Side-chain swaps in a minibinder against a DUF3883 domain-containing protein

An exposed strand edge offers backbone groups for hydrogen bonding, but a partner must also accommodate the side chains around it. At this site on a bacterial DUF3883 domain-containing protein, acidic and basic side chains lie close to a nonpolar patch, so a binder has to match charges and cover greasy surface at once.

Target sequence: MEVRRIEVKGYAKGTPIHLTVNEWYKARQLAQTYRLYVVWDPPNENPQLIRIQNPAMKLDHAKREVVASRFFEIPAEAVIVTGERV

Starting minibinder, 65 residues: GVELSEEEEELARFVLKRMLALALEPIEAESSPNAIILINPHPDPSGNPLDQDFTIYVIDFPEDQ

In silico complex, binder last:
């Protein structure tokens, strides 16, 4: 008995692929039995399928962590110096 | 809670069916005739009909084993 896990994700061609931290961890754990299928342009007439076995090993060099939130931080000293004191 | 229009729902089903058909062809070709194929769709919190993501599990029973 052999079990394979295939994660299938669709994207517009040329956009970055997103894997959650949990998906990445599972890909590392399952290694050769984990596969990533990327479908480029799924609604189009000629969509493409790309298959990657053991993506955690093969794509580790290319991955980047993406922070879900962004905000601007302003130091308190800057506010104190710039603001009008009342 | 995102509400889709009827047109958006039809597009989402079309996209899902296309992705599934593309993925299953090589899976079935590479699996024994006794293989069990399980499909686990992921919820789409964004409501975008083009954002389809799912997992396929293949439980394969090779005949020579």
């Amino acid at each position: 008995m052999e079990v394979r896990r295939i994660e299938v994700k669709g994207y517009a061609k040329g956009t970055p692929i997103h894997l959650t931290v949990n998906e990445w961890y599972k890909a590392r754990q399952l290694a050769q039995t984990y596969r990533l299928y990327v479908v480029w342009d799924p609604p189009n007439e000629n969509p493409q399928l790309i298959r990657i076995q053991n993506p955690a090993m093969k794509l580790d060099h290319a991955k980047r962590e993406v922070v879900a939130s962004r905000f601007f931080e302003i130091p308190a000293e800057a506010v104190i110096v710039t603001g009008e004191r009342v | 809670g995102v509400e889709l229009s009827e047109e958006e729902e039809e597009l989402a089903r079309f996209v899902l069916k296309r992705m599934l058909a593309l993925a299953l062809e090589p899976i079935e070709a590479e699996s024994s005739p006794n293989a069990i194929i399980l499909i686990n769709p992921h919820p789409d919190p964004s409501g975008n009909p083009l954002d389809q993501d799912f997992t396929i599990y293949v439980i394969d029973f090779p005949e020579d084993q």

The binder's second strand pairs with the backbone of target residues E2 to G10, while its first helix lies across target V8, Y37, V39, P42 and P43. All structures and binding effects here are computed rather than measured, and may be mistaken. Every swap is in the binder, and each mutant is made from, and compared with, the best design so far.

Helix residue F14 rests on target P43, which binder L11 only grazes. Do L11W and F14W together improve predicted affinity? No, it holds about steady, and neither is kept. Both tryptophans reach target P43, but binder Q52 loses its backbone hydrogen bond to target G10. Gains and losses across the interface may cancel.

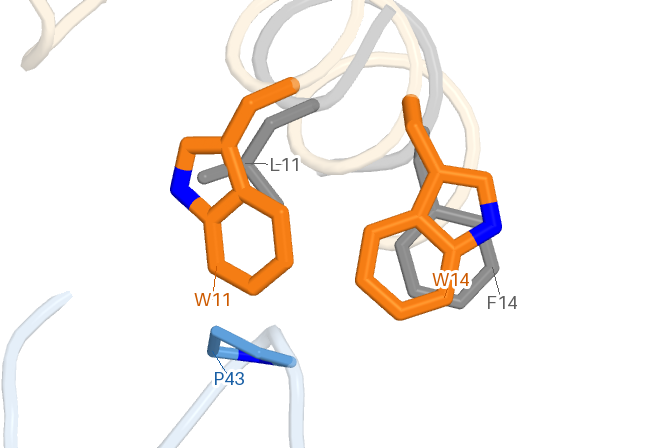
L11W and F14W beside target P43, with old side chains gray, new ones orange and target residues blue. Dashes in these pictures mark polar contacts in a single prediction; a bond that most other predictions lack is treated as absent in the text.

Helix residue R18 hydrogen-bonds to the backbone of target N44 and E45 and touches target P47. Up, down, or flat: predicted binding after R18K? Roughly flat, so arginine stays. Lysine retains the target N44 bond and P47 contact, suggesting that another long, positive donor can do much the same job.

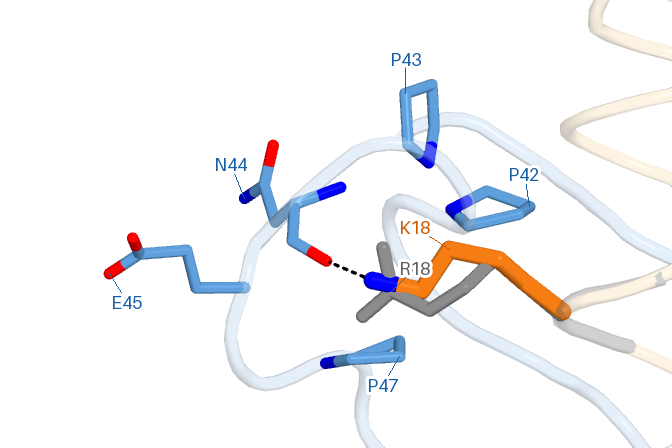
R18K with target P42, P43, N44, E45 and P47.

Loop residue D51 has no consistent contact with the target. Is D51E predicted to be affinity-enhancing, affinity-reducing, or neutral? Affinity-enhancing, and this mutant becomes the best design so far. Glutamate lies against target Y11, and binder R18 adds a hydrogen bond to the backbone of target P43. The extra methylene probably lets the side chain reach the ring while keeping its charge.

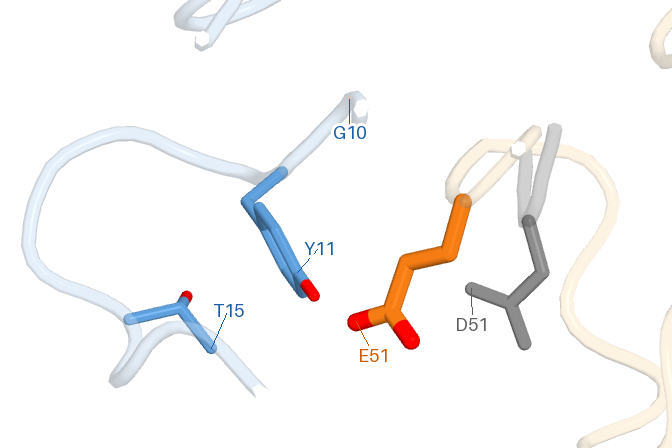
D51E with target G10, Y11 and T15.

In the binder's strand, F54 touches target V8 and pairs with its backbone, while Y57 leans on target R5. Do F54W and Y57M improve predicted affinity? No, it drops sharply, and both are discarded. The new residues keep the same partners, so the contacts do not explain the loss. Tryptophan's bulk or the missing tyrosine ring could be responsible.

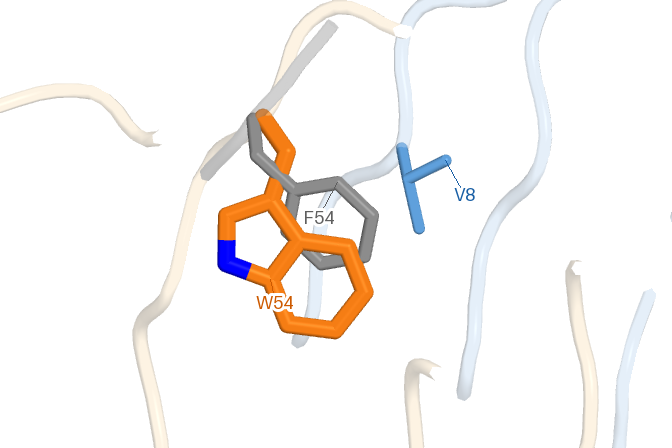
F54W beside target V8.

Helix residue I27 sits against target I6 and Y37. Does modelled binding go up, go down, or stay flat after I27V? It stays about flat, and isoleucine remains. Valine reaches both partners, so the extra carbon seems dispensable.

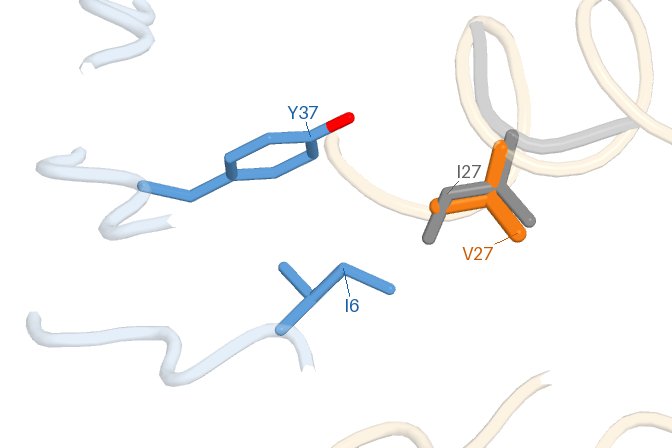
I27V with target I6 and Y37.

Loop residue P45 has no lasting target contact, and strand residue F54 meets target V8 through side chain and backbone. How would you classify P45R with F54A: enhancing, reducing, or neutral? The prediction is affinity-enhancing, and both swaps join D51E in the best design so far. R45 forms a salt bridge with target E23, despite lying near the positive target K9. A54 keeps the backbone bond but gives up the side-chain contact. The new charge pair may help, as may relief of crowding at position 54, but their effects cannot be separated.

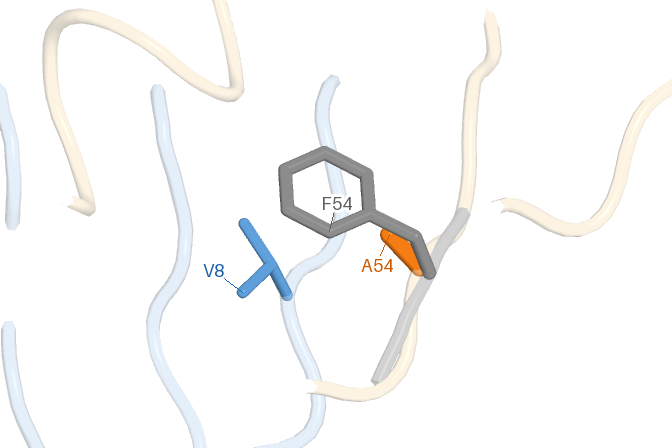
F54A beside target V8.

Strand residue T55 touches target R5 and E7 and hydrogen-bonds to the latter, while loop residue P62 rests on target E2. Is affinity expected to improve with T55I and P62G? No, it drops, and neither is kept. Isoleucine retains only target R5, and glycine loses hold of target E2. The missing hydroxyl is a plausible cause, as is a looser loop without proline.

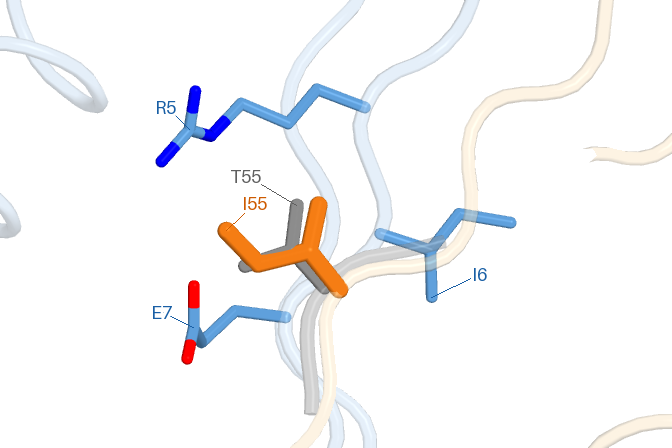
T55I with target R5, I6 and E7.

V2, in a loop near the binder's amino terminus, has no regular target partner. Up, down, or flat: computed binding after V2I? Essentially flat, so valine stays. Isoleucine finds no partner either, which probably explains the indifference.

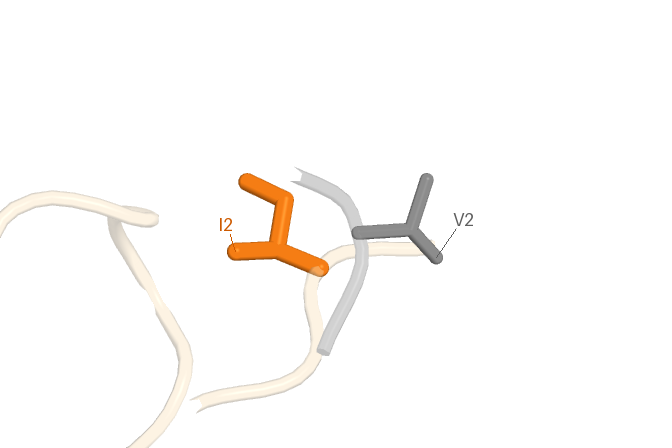
V2I, with no target residue near enough to draw.

Helix residue M19 spreads over target V8, K9, G10, V39 and P42. Would you class M19I as enhancing, reducing, or neutral for predicted affinity? Neutral, and methionine remains. Isoleucine keeps target V8, V39 and P42, suggesting that these nonpolar partners matter most here.

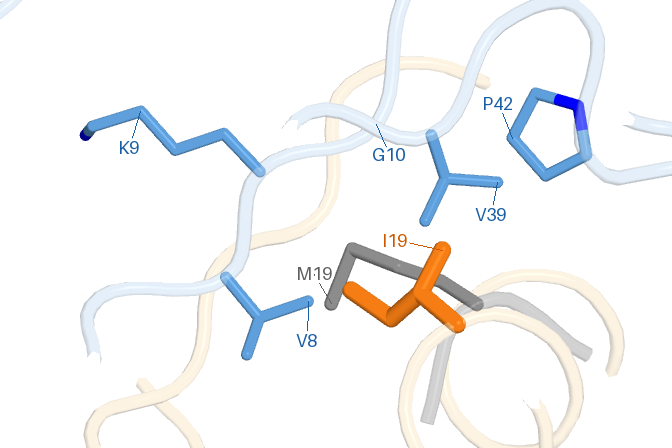
M19I with target V8, K9, G10, V39 and P42.

Helix residue P26 touches target L49. Can you tell whether P26V improves predicted affinity? It changes little, and the swap is set aside. Valine adds contact with target Y37, but binder L22 loses target V39. Replacing a helical proline often helps folding, yet no net binding benefit is computed here.

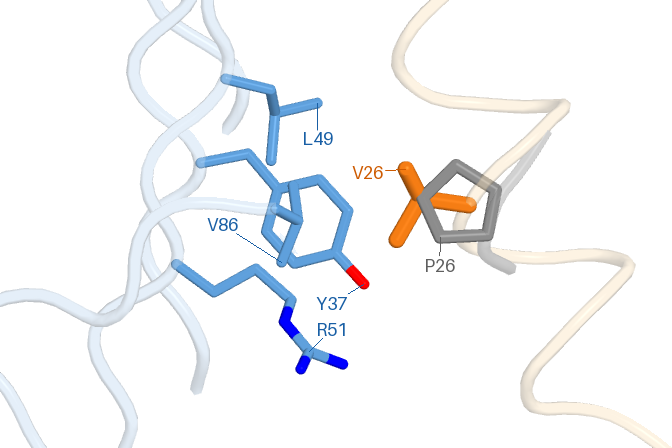
P26V with target Y37, L49, R51 and V86.

Strand residue T55 lies against target R5 and E7, with a hydrogen bond to that glutamate. Up, down, or flat: predicted binding after T55S? About flat, and threonine stays. Serine sheds the packing but preserves the hydrogen bond. This fits a useful role for the hydroxyl, although the earlier loss with T55I also involves P62G.

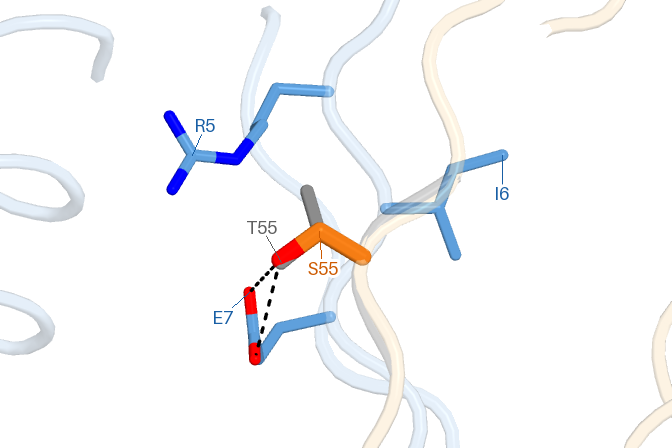
T55S with target R5, I6 and E7.

Helix residue P26 contacts target L49, and strand residue D53 forms a salt bridge with target K9. Is P26V with D53S enhancing, reducing, or neutral? It is predicted to be neutral, and neither is carried forward. Valine reaches target Y37, L49 and V86. Serine touches and hydrogen-bonds to target K9, perhaps making up for the lost charge pair.

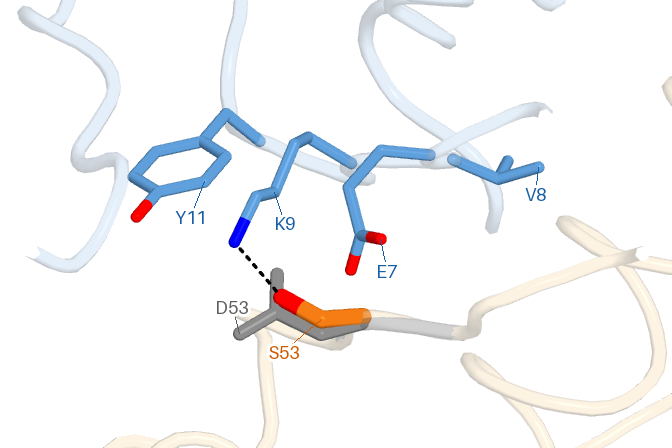
D53S with target E7, V8, K9 and Y11.

With binder D53 still bridging to target K9, does D53S alone improve modelled affinity? No, it is about steady, and aspartate remains. Serine again hydrogen-bonds to the lysine, so a neutral polar partner appears sufficient.

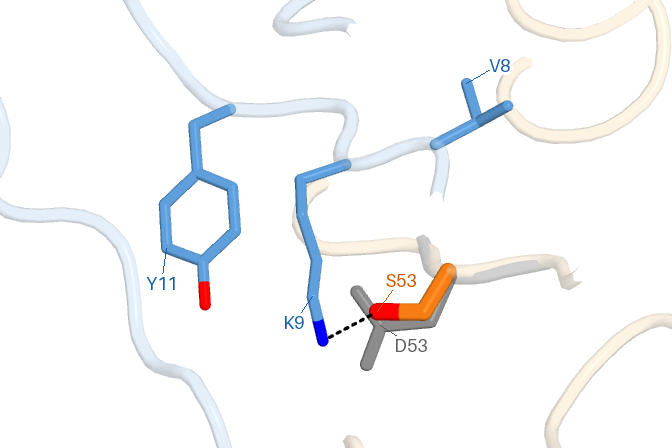
D53S with target V8, K9 and Y11.

Helix residue R18 now hydrogen-bonds to the backbone of target P42 and N44 and lies against target P42 and P43. Up, down, or flat: predicted binding after R18F? Far down, and the swap is rejected. The mutant cannot be placed reliably on the target, so its contacts are unknown. Arginine and lysine can both donate hydrogen bonds to backbone carbonyls, and the phenyl ring's inability to do so is a likely cause.

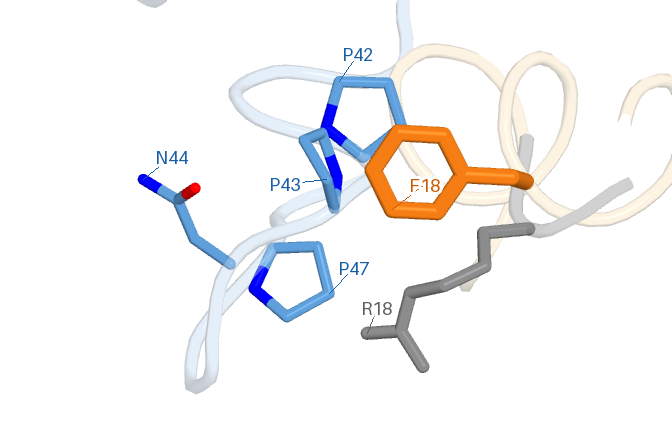
R18F laid onto the earlier design's pose, with target P42, P43, N44 and P47.

Helix residue V15 touches target P42 and P43, while strand residue D53 pairs its charge with target K9. Where does V15A with D53S belong: enhancing, reducing, or neutral? The computed effect is neutral, and neither is kept. Alanine holds on to target P43 and serine bonds to target K9, so valine's contact with target P42 seems expendable.

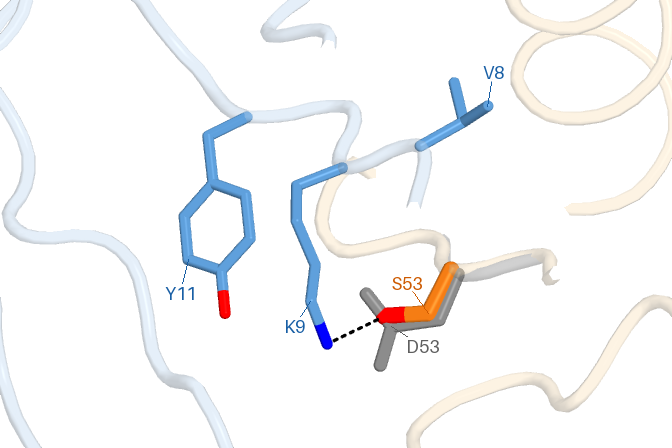
D53S near target V8, K9 and Y11.

Helix residue A23 meets target V8, and strand residue I59 covers target M1 and V3. Do A23I and I59H improve predicted affinity? No, it falls, and both are dropped. I23 adds target Y37 and L49, but H59 loses target M1, and binder M19 slips off target K9 and G10. Extra bulk may displace the helix, or the more polar histidine may suit its greasy neighbors poorly.

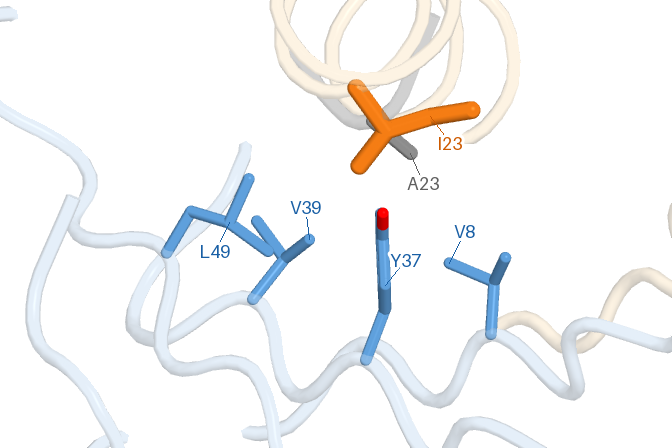
A23I with target V8, Y37, V39 and L49.

In the binder's strand, Q52 pairs backbone to backbone with target G10, and Y57 rests on target R5. Up, down, or flat: modelled binding after Q52N with Y57F? Down by a large margin, so neither is kept. Both contacts persist and offer no clear explanation, though binder D53 now lies near the like-charged target E23 and binder I59 loses target V3. Both mutants that replace Y57 fare badly, hinting that tyrosine matters, but each carries another swap.

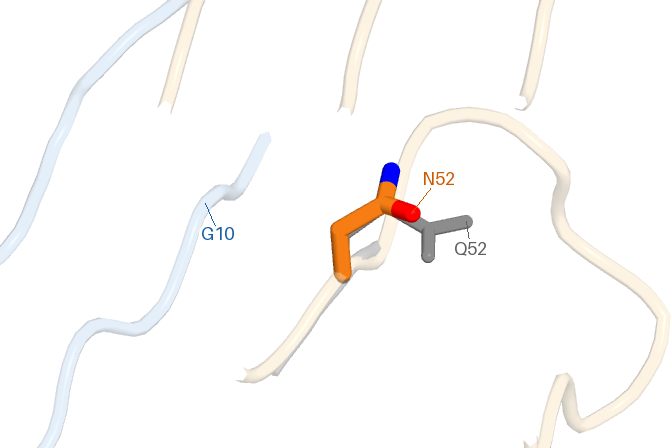
Q52N beside target G10.

Loop residue L50 only brushes target G10, Y11 and P43. Is L50M expected to be affinity-enhancing, affinity-reducing, or neutral? Neutral, and leucine stays. Methionine settles against target P43, apparently too modest a gain to matter.

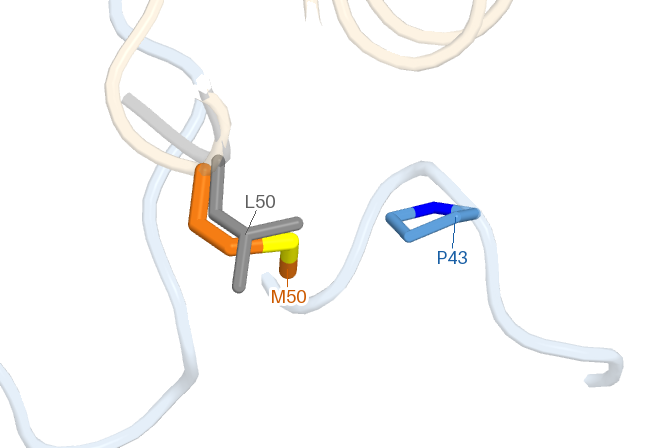
L50M beside target P43.

Strand residue I56 pairs with the backbone of target I6 and presses against target V8. Does I56Y improve predicted affinity? No, it drops steeply, and isoleucine stays. Tyrosine keeps both contacts, but binder M19 loses target P42, binder L22 loses target V39, and binder E30 loses its salt bridge to target R51. These losses all fall on the helix, suggesting that the large ring pushes it out of place.

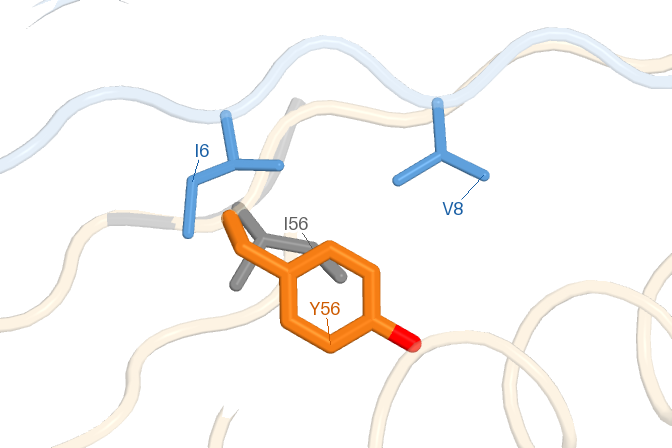
I56Y with target I6 and V8.

The best design overall carries P45R, D51E and F54A, and is predicted to bind far better than the starting design.

Final sequence: GVELSEEEEELARFVLKRMLALALEPIEAESSPNAIILINPHPDRSGNPLEQDATIYVIDFPEDQ

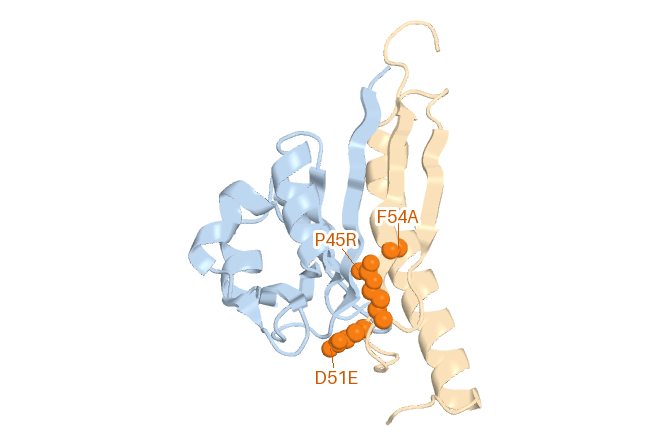
The final complex, with the target pale blue, the binder pale orange and the side chains of P45R, D51E and F54A as orange spheres.

The predictions favor a binder whose strand, from position 52 to 60, pairs with the target's backbone, while nonpolar helix residues at 19, 22, 23 and 27 cover the patch around target V8, Y37 and V39. They favor a long, positive hydrogen-bond donor at binder position 18 for the backbone around target N44, and glutamate at 51 to reach target Y11. Arginine at 45, facing target E23, and alanine at 54 are favored as a pair. A small hydroxyl side chain at 55 suits target E7, and either aspartate or serine at 53 suits target K9.

The clearest things to avoid, by these predictions, are phenylalanine at binder position 18 and tyrosine at 56. The pairs F54W with Y57M, Q52N with Y57F, T55I with P62G, and A23I with I59H are also disfavored, though the blame within each is unresolved. Extra contact with target P43 brings no clear predicted gain, so the target seems to reward well-placed polar groups and side chains that fit more than added bulk.